Student: The target is a DUF835 domain-containing protein from unclassified Theionarchaea: MISDIMVTTLLKRGFKFMPFAVQKKNELEAGTAYIVKEEKPYECYKAFLELSSQRSGLIITRIHPHRVKKRFGISSKILWLSTVETKNTIEPTQLSKLAFIISHFVKDNKGSTILLDGLEYLILQNDFETVLKFVYSVADYISLHNAILLLPLSPKILSNAQIKMLERELEPY

The starting antibody Fv, numbered sequentially along each chain, is: VH: QVQLQQSGAELVRPGTSVKVSCKASGYPRTLSYLEWIKQRPGQGLEWIGVIRPDSNDTNYNEKFRVKATLTADKSSSTAYMQLSSLTSDDSAVYFCARRRHRYWGQGTLVTVSA VL: DIVMTQAAPSVPVTPGESVSISCRSSKSLVRYNGFSNLFWFLQRPGQSPQVLIYRNRLRASGVPDRFSGSGSGTAFTLRISRVEAEDVGVYYCMQTLEEPYTFGSGTRLEIK

Folding the sequences together gives this model.
């Protein structure tokens, strides 16, 4: 269902999308955090769905959870980055709490996949240096528990120097 | 899995230049950062610099900034290091390695002899 | 530049026993969560270096658990328990806190 909806939507929008063979080889390395540079996080969500078909996944996103579930048919846990107080919401300034949640998720679910969507929002609500330290800390836990982190980012939002600082700990996708 | 295959041994004269290559395979979408390391016979390891192949952005150890030039050809997944104005001090094995040094190439021996 | 010091150029060992190899840095290599910006490599005769330990705590894929890293700040130790003949080679530490990355001078493990 999820794959069918996603592929059908892409084809109906006039995408020239070549269907691959049933099994795509996953070349992503366990214990690695990836920066996915793109204007919209389409490749990042696609990679997450592929990886999370066989392993646990956690999405942290600015997108309302109902919209994420509807569009992708995801059964993975979703944390909503928002100031709206709900059971599954985390405020963008609560970086220590977010790091704690991620670290425990990857500890309890070895080999899991984390999608952290909304880096630009976190930077806006905090500052670059604070978010950079947060990202470095998360990358350590990703490595410790052989998880994968996918971190979409629009390259136009940050300077080349800021992107280089992120790429000290994040592999280009 | 990521593999790095380096070009073969070079025997060159002082004052000339040499260009060694490092071909990468097994990357998912884009080439990761590649680093170059020098090892003189019986001596330790020296970091020369790093290149980001997609942009050709580089950073060098200041000791090597004039000696070495790093380039990359994205279409062939190959990184290059050119060493200029060769002297006997440049005789060494040169390694390429993926950033974080998880995968090293097999090394390229460069011998500078009159 | 950060200076990495391996004071012992060689250490002898009897097969089956344990050995420790020391490395010091001129600057703290602390990173977050108890990790350090430090690698350990083994270079066997005629081979390229291979990663043993990264962030001073994490074993690279395929590295047996008899290899372990300890220490933090400016002092680091690689411990090898139940040493085997194939562990012979030169062990290097390397810092990755800041460029240029720098290596220790190496410690050769020798069978008695």
């Amino acid at each position: 269902m999820i794959s069918d909806i996603m592929v059908t939507t892409l084809l109906k929008r006039g995408f020239k999308f070549m269907p691959f063979a049933v099994q795509k080889k996953n070349e992503l390395e366990a214990g690695t955090a990836y920066i996915v540079k793109e204007e919209k996080p389409y490749e990042c969500y696609k990679a997450f769905l592929e990886l999370s078909s066989q392993r646990s996944g956690l999405i942290i996103t600015r997108i309302h959870p109902h919209r994420v579930k509807k569009r992708f048919g995801i059964s993975s846990k979703i944390l909503w980055l928002s100031t709206v107080e709900t059971k599954n919401t985390i405020e963008p300034t609560q970086l220590s709490k977010l790091a704690f949640i991620i670290s425990h998720f990857v500890k309890d679910n070895k080999g899991s996949t984390i999608l952290l969507d909304g880096l630009e929002y976190l930077i806006l609500q905090n500052d670059f240096e604070t978010v950079l330290k947060f990202v470095y800390s998360v990358a350590d836990y990703i490595s410790l528990h052989n998880a994968i982190l996918l971190l979409p980012l629009s390259p136009k939002i940050l300077s080349n120097a800021q992107i280089k600082m992120l790429e000290r700990e994040l592999e280009p996708y | 899995q990521v593999q790095l295959q380096q070009s073969g041994a070079e025997l060159v004269r002082p004052g000339t230049s040499v260009k060694v290559s490092c071909k990468a395979s097994g990357y998912p979408r884009t080439l990761s950062y590649l680093e170059w390391i020098k090892q003189r016979p019986g001596q330790g390891l020296e970091w020369i610099g790093v290149i980001r192949p997609d942009s050709n952005d580089t950073n060098y150890n200041e000791k090597f900034r004039v000696k070495a030039t790093l380039t990359a050809d994205k279409s062939s997944s190959t990184a290059y290091m050119q060493l200029s104005s060769l002297t006997s001090d440049d005789s060494a094995v040169y390694f390429c390695a993926r950033r974080r040094h998880r995968y090293w190439g097999q090394g390229t021996l460069v011998t500078v002899s009159a | 530049d950060i200076v990495m010091t391996q004071a012992a150029p060689s250490v002898p060992v009897t097969p089956g026993e344990s050995v420790s190899i020391s490395c010091r840095s001129s600057k703290s290599l602390v990173r977050y969560n108890g990790f350090s910006n430090l690698f350990w490599f083994l270079q066997r005769p005629g081979q390229s270096p291979q990663v043993l330990i990264y962030r001073n705590r994490l074993r690279a894929s395929g590295v047996p658990d008899r290899f372990s890293g300890s220490g933090s700040g400016t002092a680091f130790t690689l411990r090898i328990s139940r040493v085997e003949a194939e562990d012979v080679g030169v062990y290097y530490c390397m810092q990755t806190l800041e460029e240029p990355y720098t290596f220790g001078s190496g410690t050769r493990l020798e069978i008695k």

Tutor: Every structure and outcome here is a computed prediction, with no experimental confirmation.

Student: The first round is VH S32→Y, at a serine that hydrogen-bonds to target E171. What happens to binding?

Tutor: It likely falls sharply, so the starting design remains our reference, the best so far. No reliable pose emerges. Tyrosine may be too bulky for this small polar site.

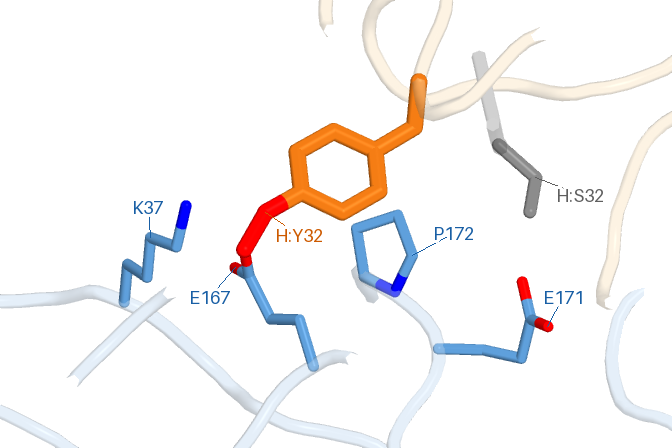
VH S32→Y near target K37, E167, E171 and P172, with the old side chain gray, the new one orange and target residues blue. Only one of the repeated predictions is pictured each time, with dashes for its possible hydrogen bonds; a bond that most other predictions lack is treated as absent in the text.

Student: VH G26 only grazes target E27. If I drop VH G26→D from the panel, do I miss a better binder?

Tutor: No, predicted binding declines steeply, and the pose becomes uncertain. That faint contact doesn't explain it; perhaps the loop needs glycine's flexibility.

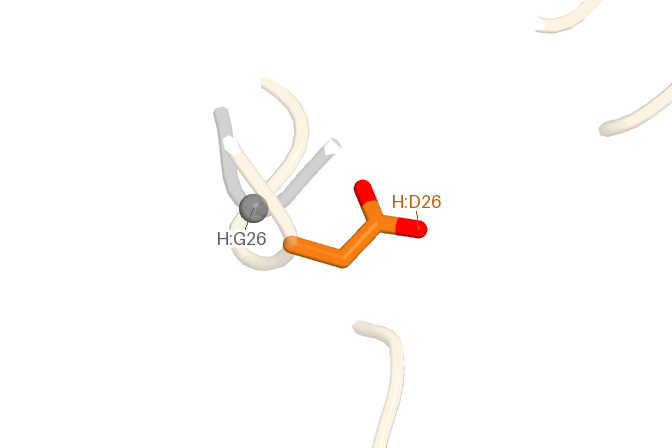
VH G26→D, with no target residue close enough to draw.

Student: VH P28 rests against target E27 and L28. VH R99 hydrogen-bonds to the target backbone at E167 and L170 and salt-bridges E171. Does VH P28→Y + VH R99→K make the binder stickier?

Tutor: No, it is predicted to be far less sticky, with no dependable pose. Added bulk or the loss of arginine's hydrogen bonds could be responsible, but the swaps aren't separated.

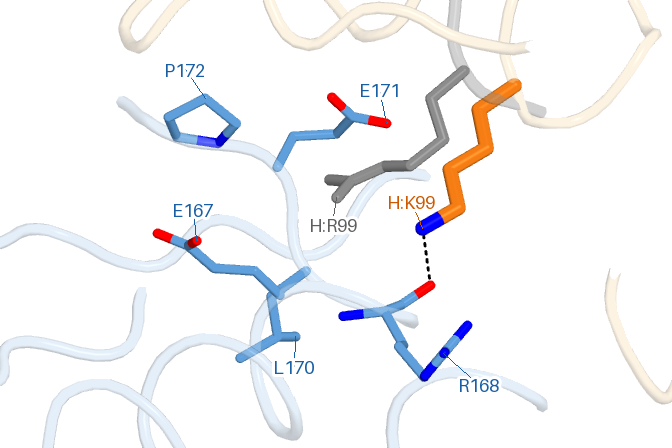
VH R99→K near target E167, R168, L170, E171 and P172.

Student: VH D57 forms a salt bridge with target K164. Is VH D57→N a better binder than the reference?

Tutor: No, it is modelled as a much poorer one and cannot be placed reliably. Asparagine is similar in size but neutral, which suggests the negative charge matters.

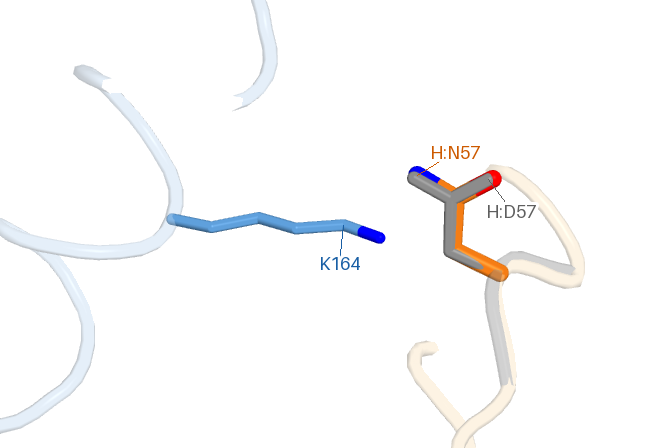
VH D57→N laid onto the earlier pose, beside target K164.

Student: VH R29 pairs with target E43 and lies against Y173. What happens to binding with VH R29→M?

Tutor: It likely goes far down, and no clear pose remains. Methionine is long enough to pack but cannot form a salt bridge, a plausible cost.

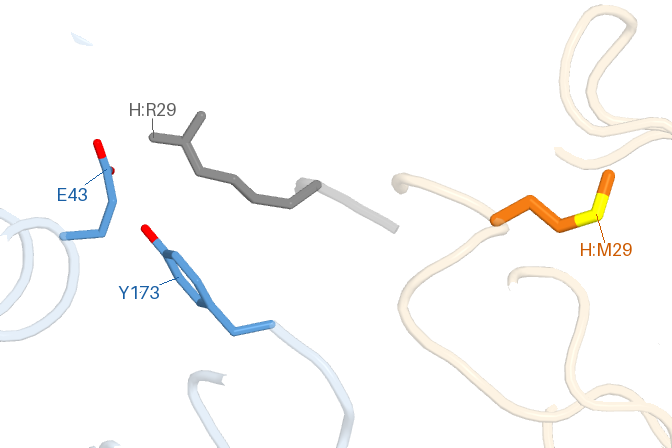
VH R29→M laid onto the earlier pose, beside target E43 and Y173.

Student: VL Y32 leans on target K133 and Y136. Would dropping VL Y32→S mean missing a better binder?

Tutor: No, expected binding declines. Serine only brushes target D140, and VH R100 loses its hydrogen bond and salt bridge to target E169. The ring probably supplies packing that serine cannot.

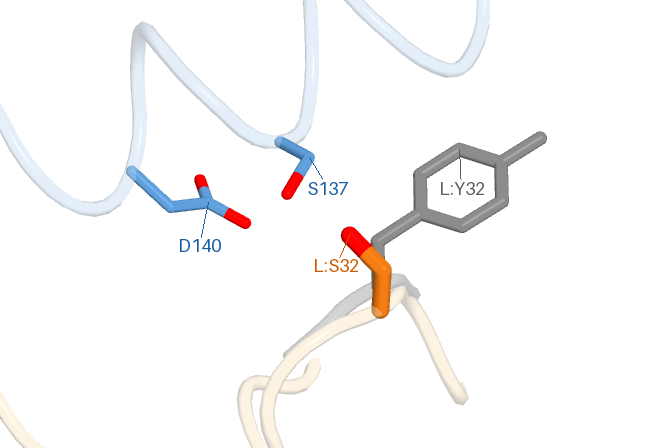
VL Y32→S near target S137 and D140, with the old binder laid onto the new pose.

Student: VL Y101 has no lasting target contact. Does VL Y101→S make the binder stickier?

Tutor: No, less sticky in the prediction. The binder shifts: VH R99 loses its bonds to target L170 and E171 while gaining packing against R168, and VL N33 gains a hydrogen bond to target D140. The tyrosine may support the binding loops indirectly.

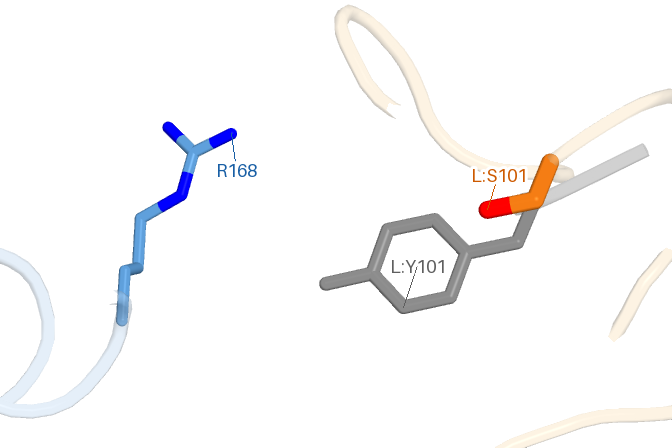
VL Y101→S near target R168.

Student: VH R99→S revisits the arginine that holds target E167, L170 and E171. Is this version better than the reference?

Tutor: No, its predicted binding is far poorer, with no trustworthy pose. Serine presumably lacks the reach and charge for those contacts.

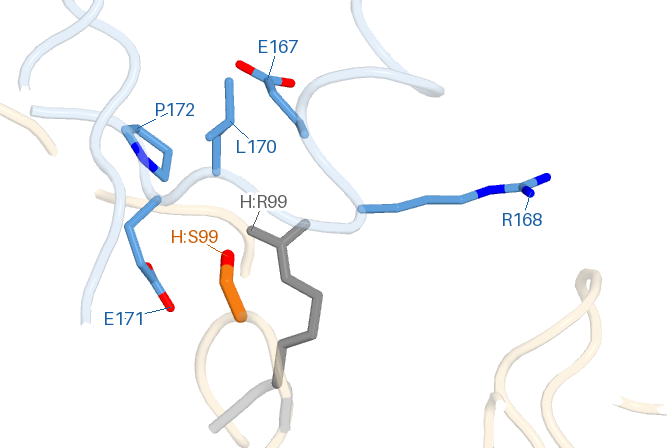
VH R99→S near target E167, R168, L170, E171 and P172.

Student: VL N37 makes no consistent target contact. What happens to binding with VL N37→R?

Tutor: It likely goes up, and this becomes the reference. Arginine forms salt bridges with target D140 and E169, apparently reaching acids that asparagine cannot. As the pose adjusts, VL R31 gives up its bridge to target D140, and VH R100 its bridge to target E169.

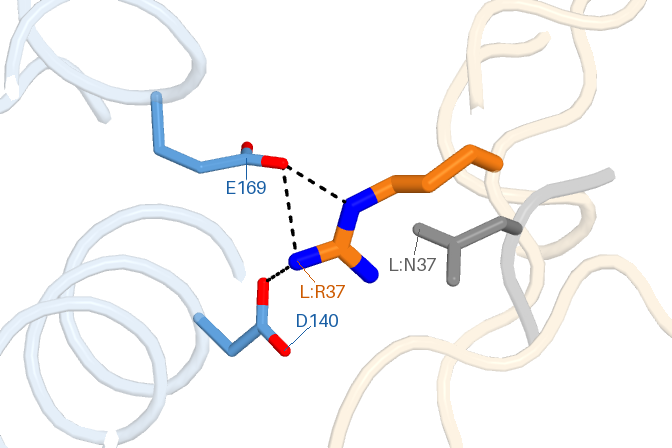
VL N37→R near target D140 and E169.

Student: VH R102 salt-bridges target E29. If I drop VH R102→K, do I miss a better binder?

Tutor: No, predicted binding is about the same, so the reference stands. The pose moves and lysine only skims target E29, suggesting this bridge is dispensable.

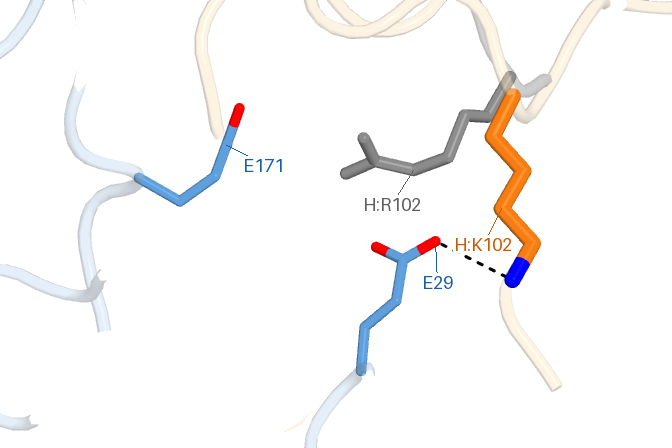
VH R102→K near target E29 and E171.

Student: VL R31 touches target Y136, pairs with E169 and sits near the like-charged R168. VL L58 contacts target S143 and L144. Does VL R31→F + VL L58→F make the binder stickier?

Tutor: No, it is computed to be less sticky. In a shifted pose, VL F31 meets target Y136 and R168, and VL F58 meets target L144. Losing the salt bridge, plus hydrogen bonds to target E29 and S143, may outweigh new bonds to R168's backbone. Neither swap can be blamed alone.

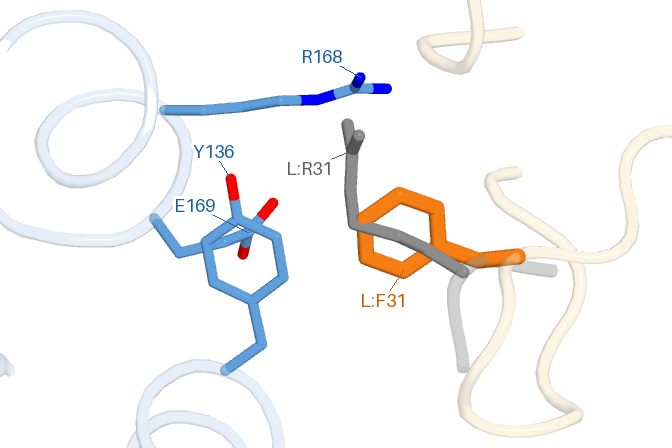
VL R31→F near target Y136, R168 and E169.

Student: VH R100 bonds to target E169's backbone and salt-bridges E171, while VL G34 has no stable contact. Is VH R100→K + VL G34→T better than the reference?

Tutor: Yes, it is the better predicted binder, and both swaps carry forward. With the pose shifted, VH K100 hydrogen-bonds to target T32 and still lies against E171. VL T34 packs against target Y136 and D140, and the VL F35 backbone bonds to that aspartate. A closer fit along this helix may help, but the credit belongs to the pair.

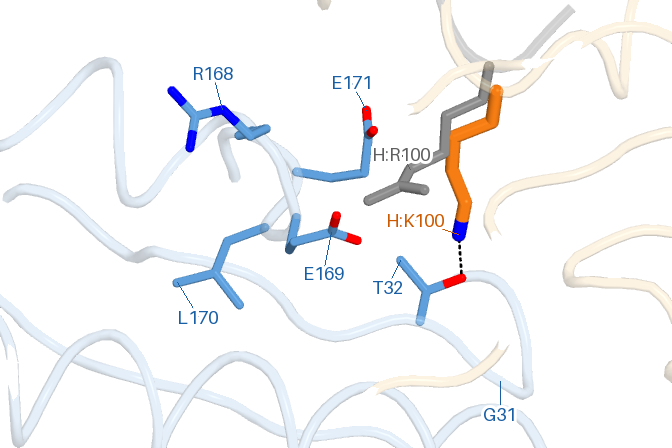
VH R100→K near target T32, E169 and E171.

Student: VL Y32 still rests on target K133 and Y136. What happens to binding with VL Y32→F?

Tutor: It likely stays put, and the reference keeps tyrosine. Phenylalanine preserves both contacts. Together with the serine result, this suggests the ring matters more than its hydroxyl.

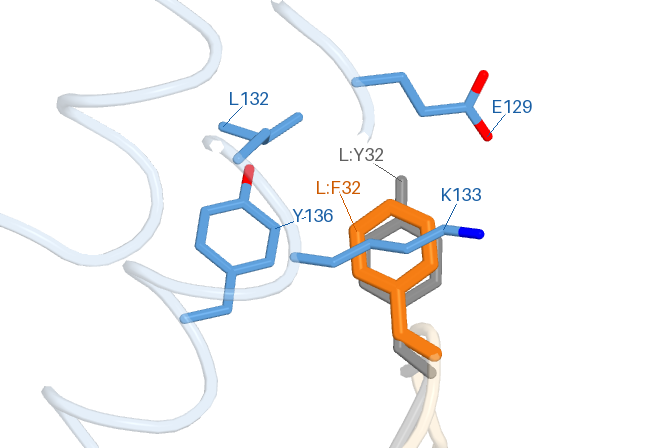
VL Y32→F near target E129, L132, K133 and Y136.

Student: VH P28 now only grazes target E27. Would dropping VH P28→A mean missing a better binder?

Tutor: No, modelled binding is about equal, so proline stays. Alanine brushes target N26. Proline's rigidity seems unnecessary, although that doesn't tell us whether the earlier tyrosine fits.

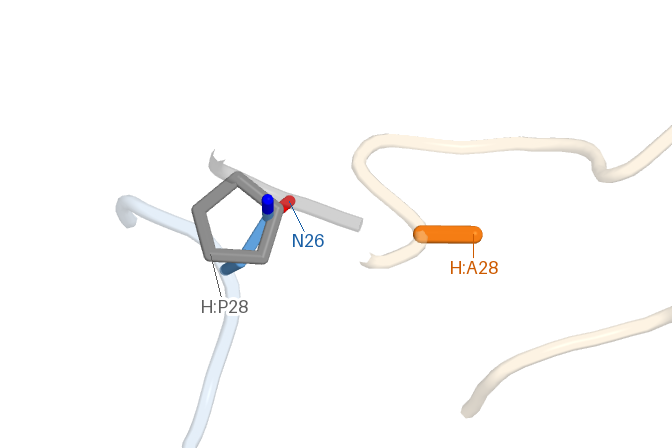
VH P28→A near target N26, with the old binder laid onto the new pose.

Student: VL R31 now lies against target Y136 and R168 and pairs with E169. Does VL R31→H make the binder stickier?

Tutor: No, it is expected to be less sticky. Histidine keeps only target Y136, the pose shifts, and VH R99 loses its bridge to target E171. Like phenylalanine, a mostly neutral histidine probably cannot replace arginine's reach and charge.

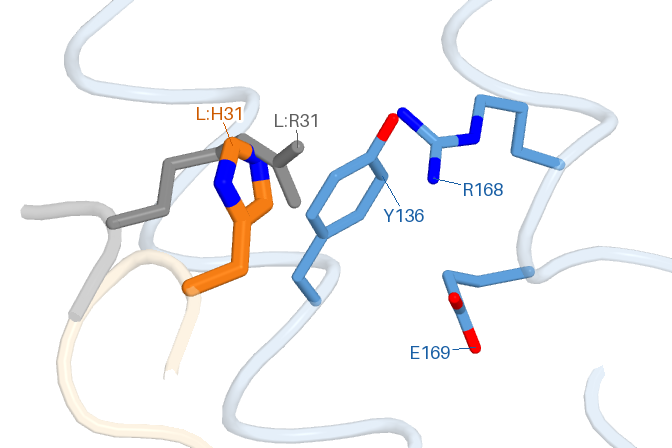
VL R31→H near target Y136, R168 and E169.

Student: VH S55 has no persistent target contact. Is VH S55→D a better binder than the reference?

Tutor: Yes, it is predicted to bind better and becomes the reference. Both the aspartate and VH R52 gain hydrogen bonds to target N160, and VH S32 settles against target P172 as the pose shifts. These gains plausibly outweigh the lost bridge between VH R99 and target E171.

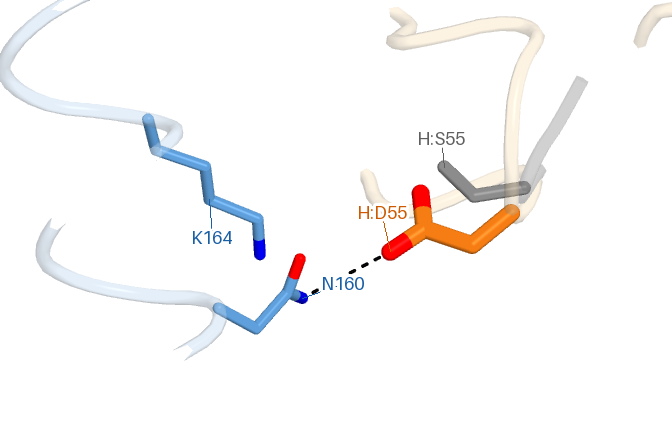
VH S55→D near target N160 and K164.

Student: VL L97 makes no regular target contact in this reference. What happens to binding with VL L97→I?

Tutor: It likely stays level, so leucine remains. Isoleucine makes no regular contact either, and such a conservative swap probably disturbs little.

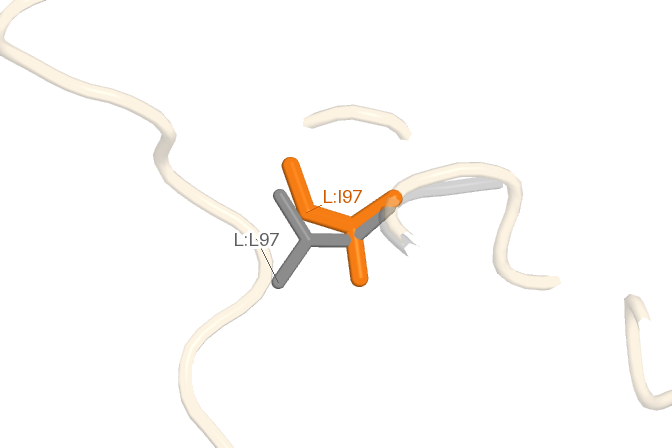
VL L97→I, with no target residue close enough to draw.

Student: Which design is best overall?

Tutor: The one carrying VH S55→D + VH R100→K + VL G34→T + VL N37→R. It has a confidently modelled interface and far better predicted binding than the start: VH: QVQLQQSGAELVRPGTSVKVSCKASGYPRTLSYLEWIKQRPGQGLEWIGVIRPDDNDTNYNEKFRVKATLTADKSSSTAYMQLSSLTSDDSAVYFCARRKHRYWGQGTLVTVSA VL: DIVMTQAAPSVPVTPGESVSISCRSSKSLVRYNTFSRLFWFLQRPGQSPQVLIYRNRLRASGVPDRFSGSGSGTAFTLRISRVEAEDVGVYYCMQTLEEPYTFGSGTRLEIK

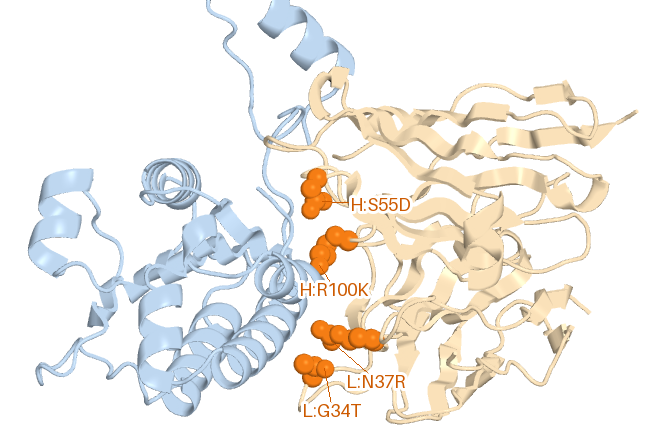
The final complex, with the target pale blue, the binder pale orange and side chains that differ from the start as orange spheres.

Student: What does this target want from a binder?

Tutor: The predictions favor long, positive side chains facing its acids: VL R37 and R55 at target D140 and E169, and VH R98 at target E29 and E171. They also favor keeping VH R99, which bonds to target E167's backbone, and VL R31, beside target Y136 and R168. Around target N160 and K164 the preference reverses, toward aspartates at VH 55 and 57.

For packing, they favor an aromatic ring at VL 32 against target K133 and Y136. VL T34 and VH K100 are supported only as a pair.

They argue against bulk at VH 32, aspartate in place of VH G26, and removing the charge from VH R29, D57 or R99. Shrinking VL Y32 or Y101 to serine is also disfavored, even though the latter has no lasting hold on the target.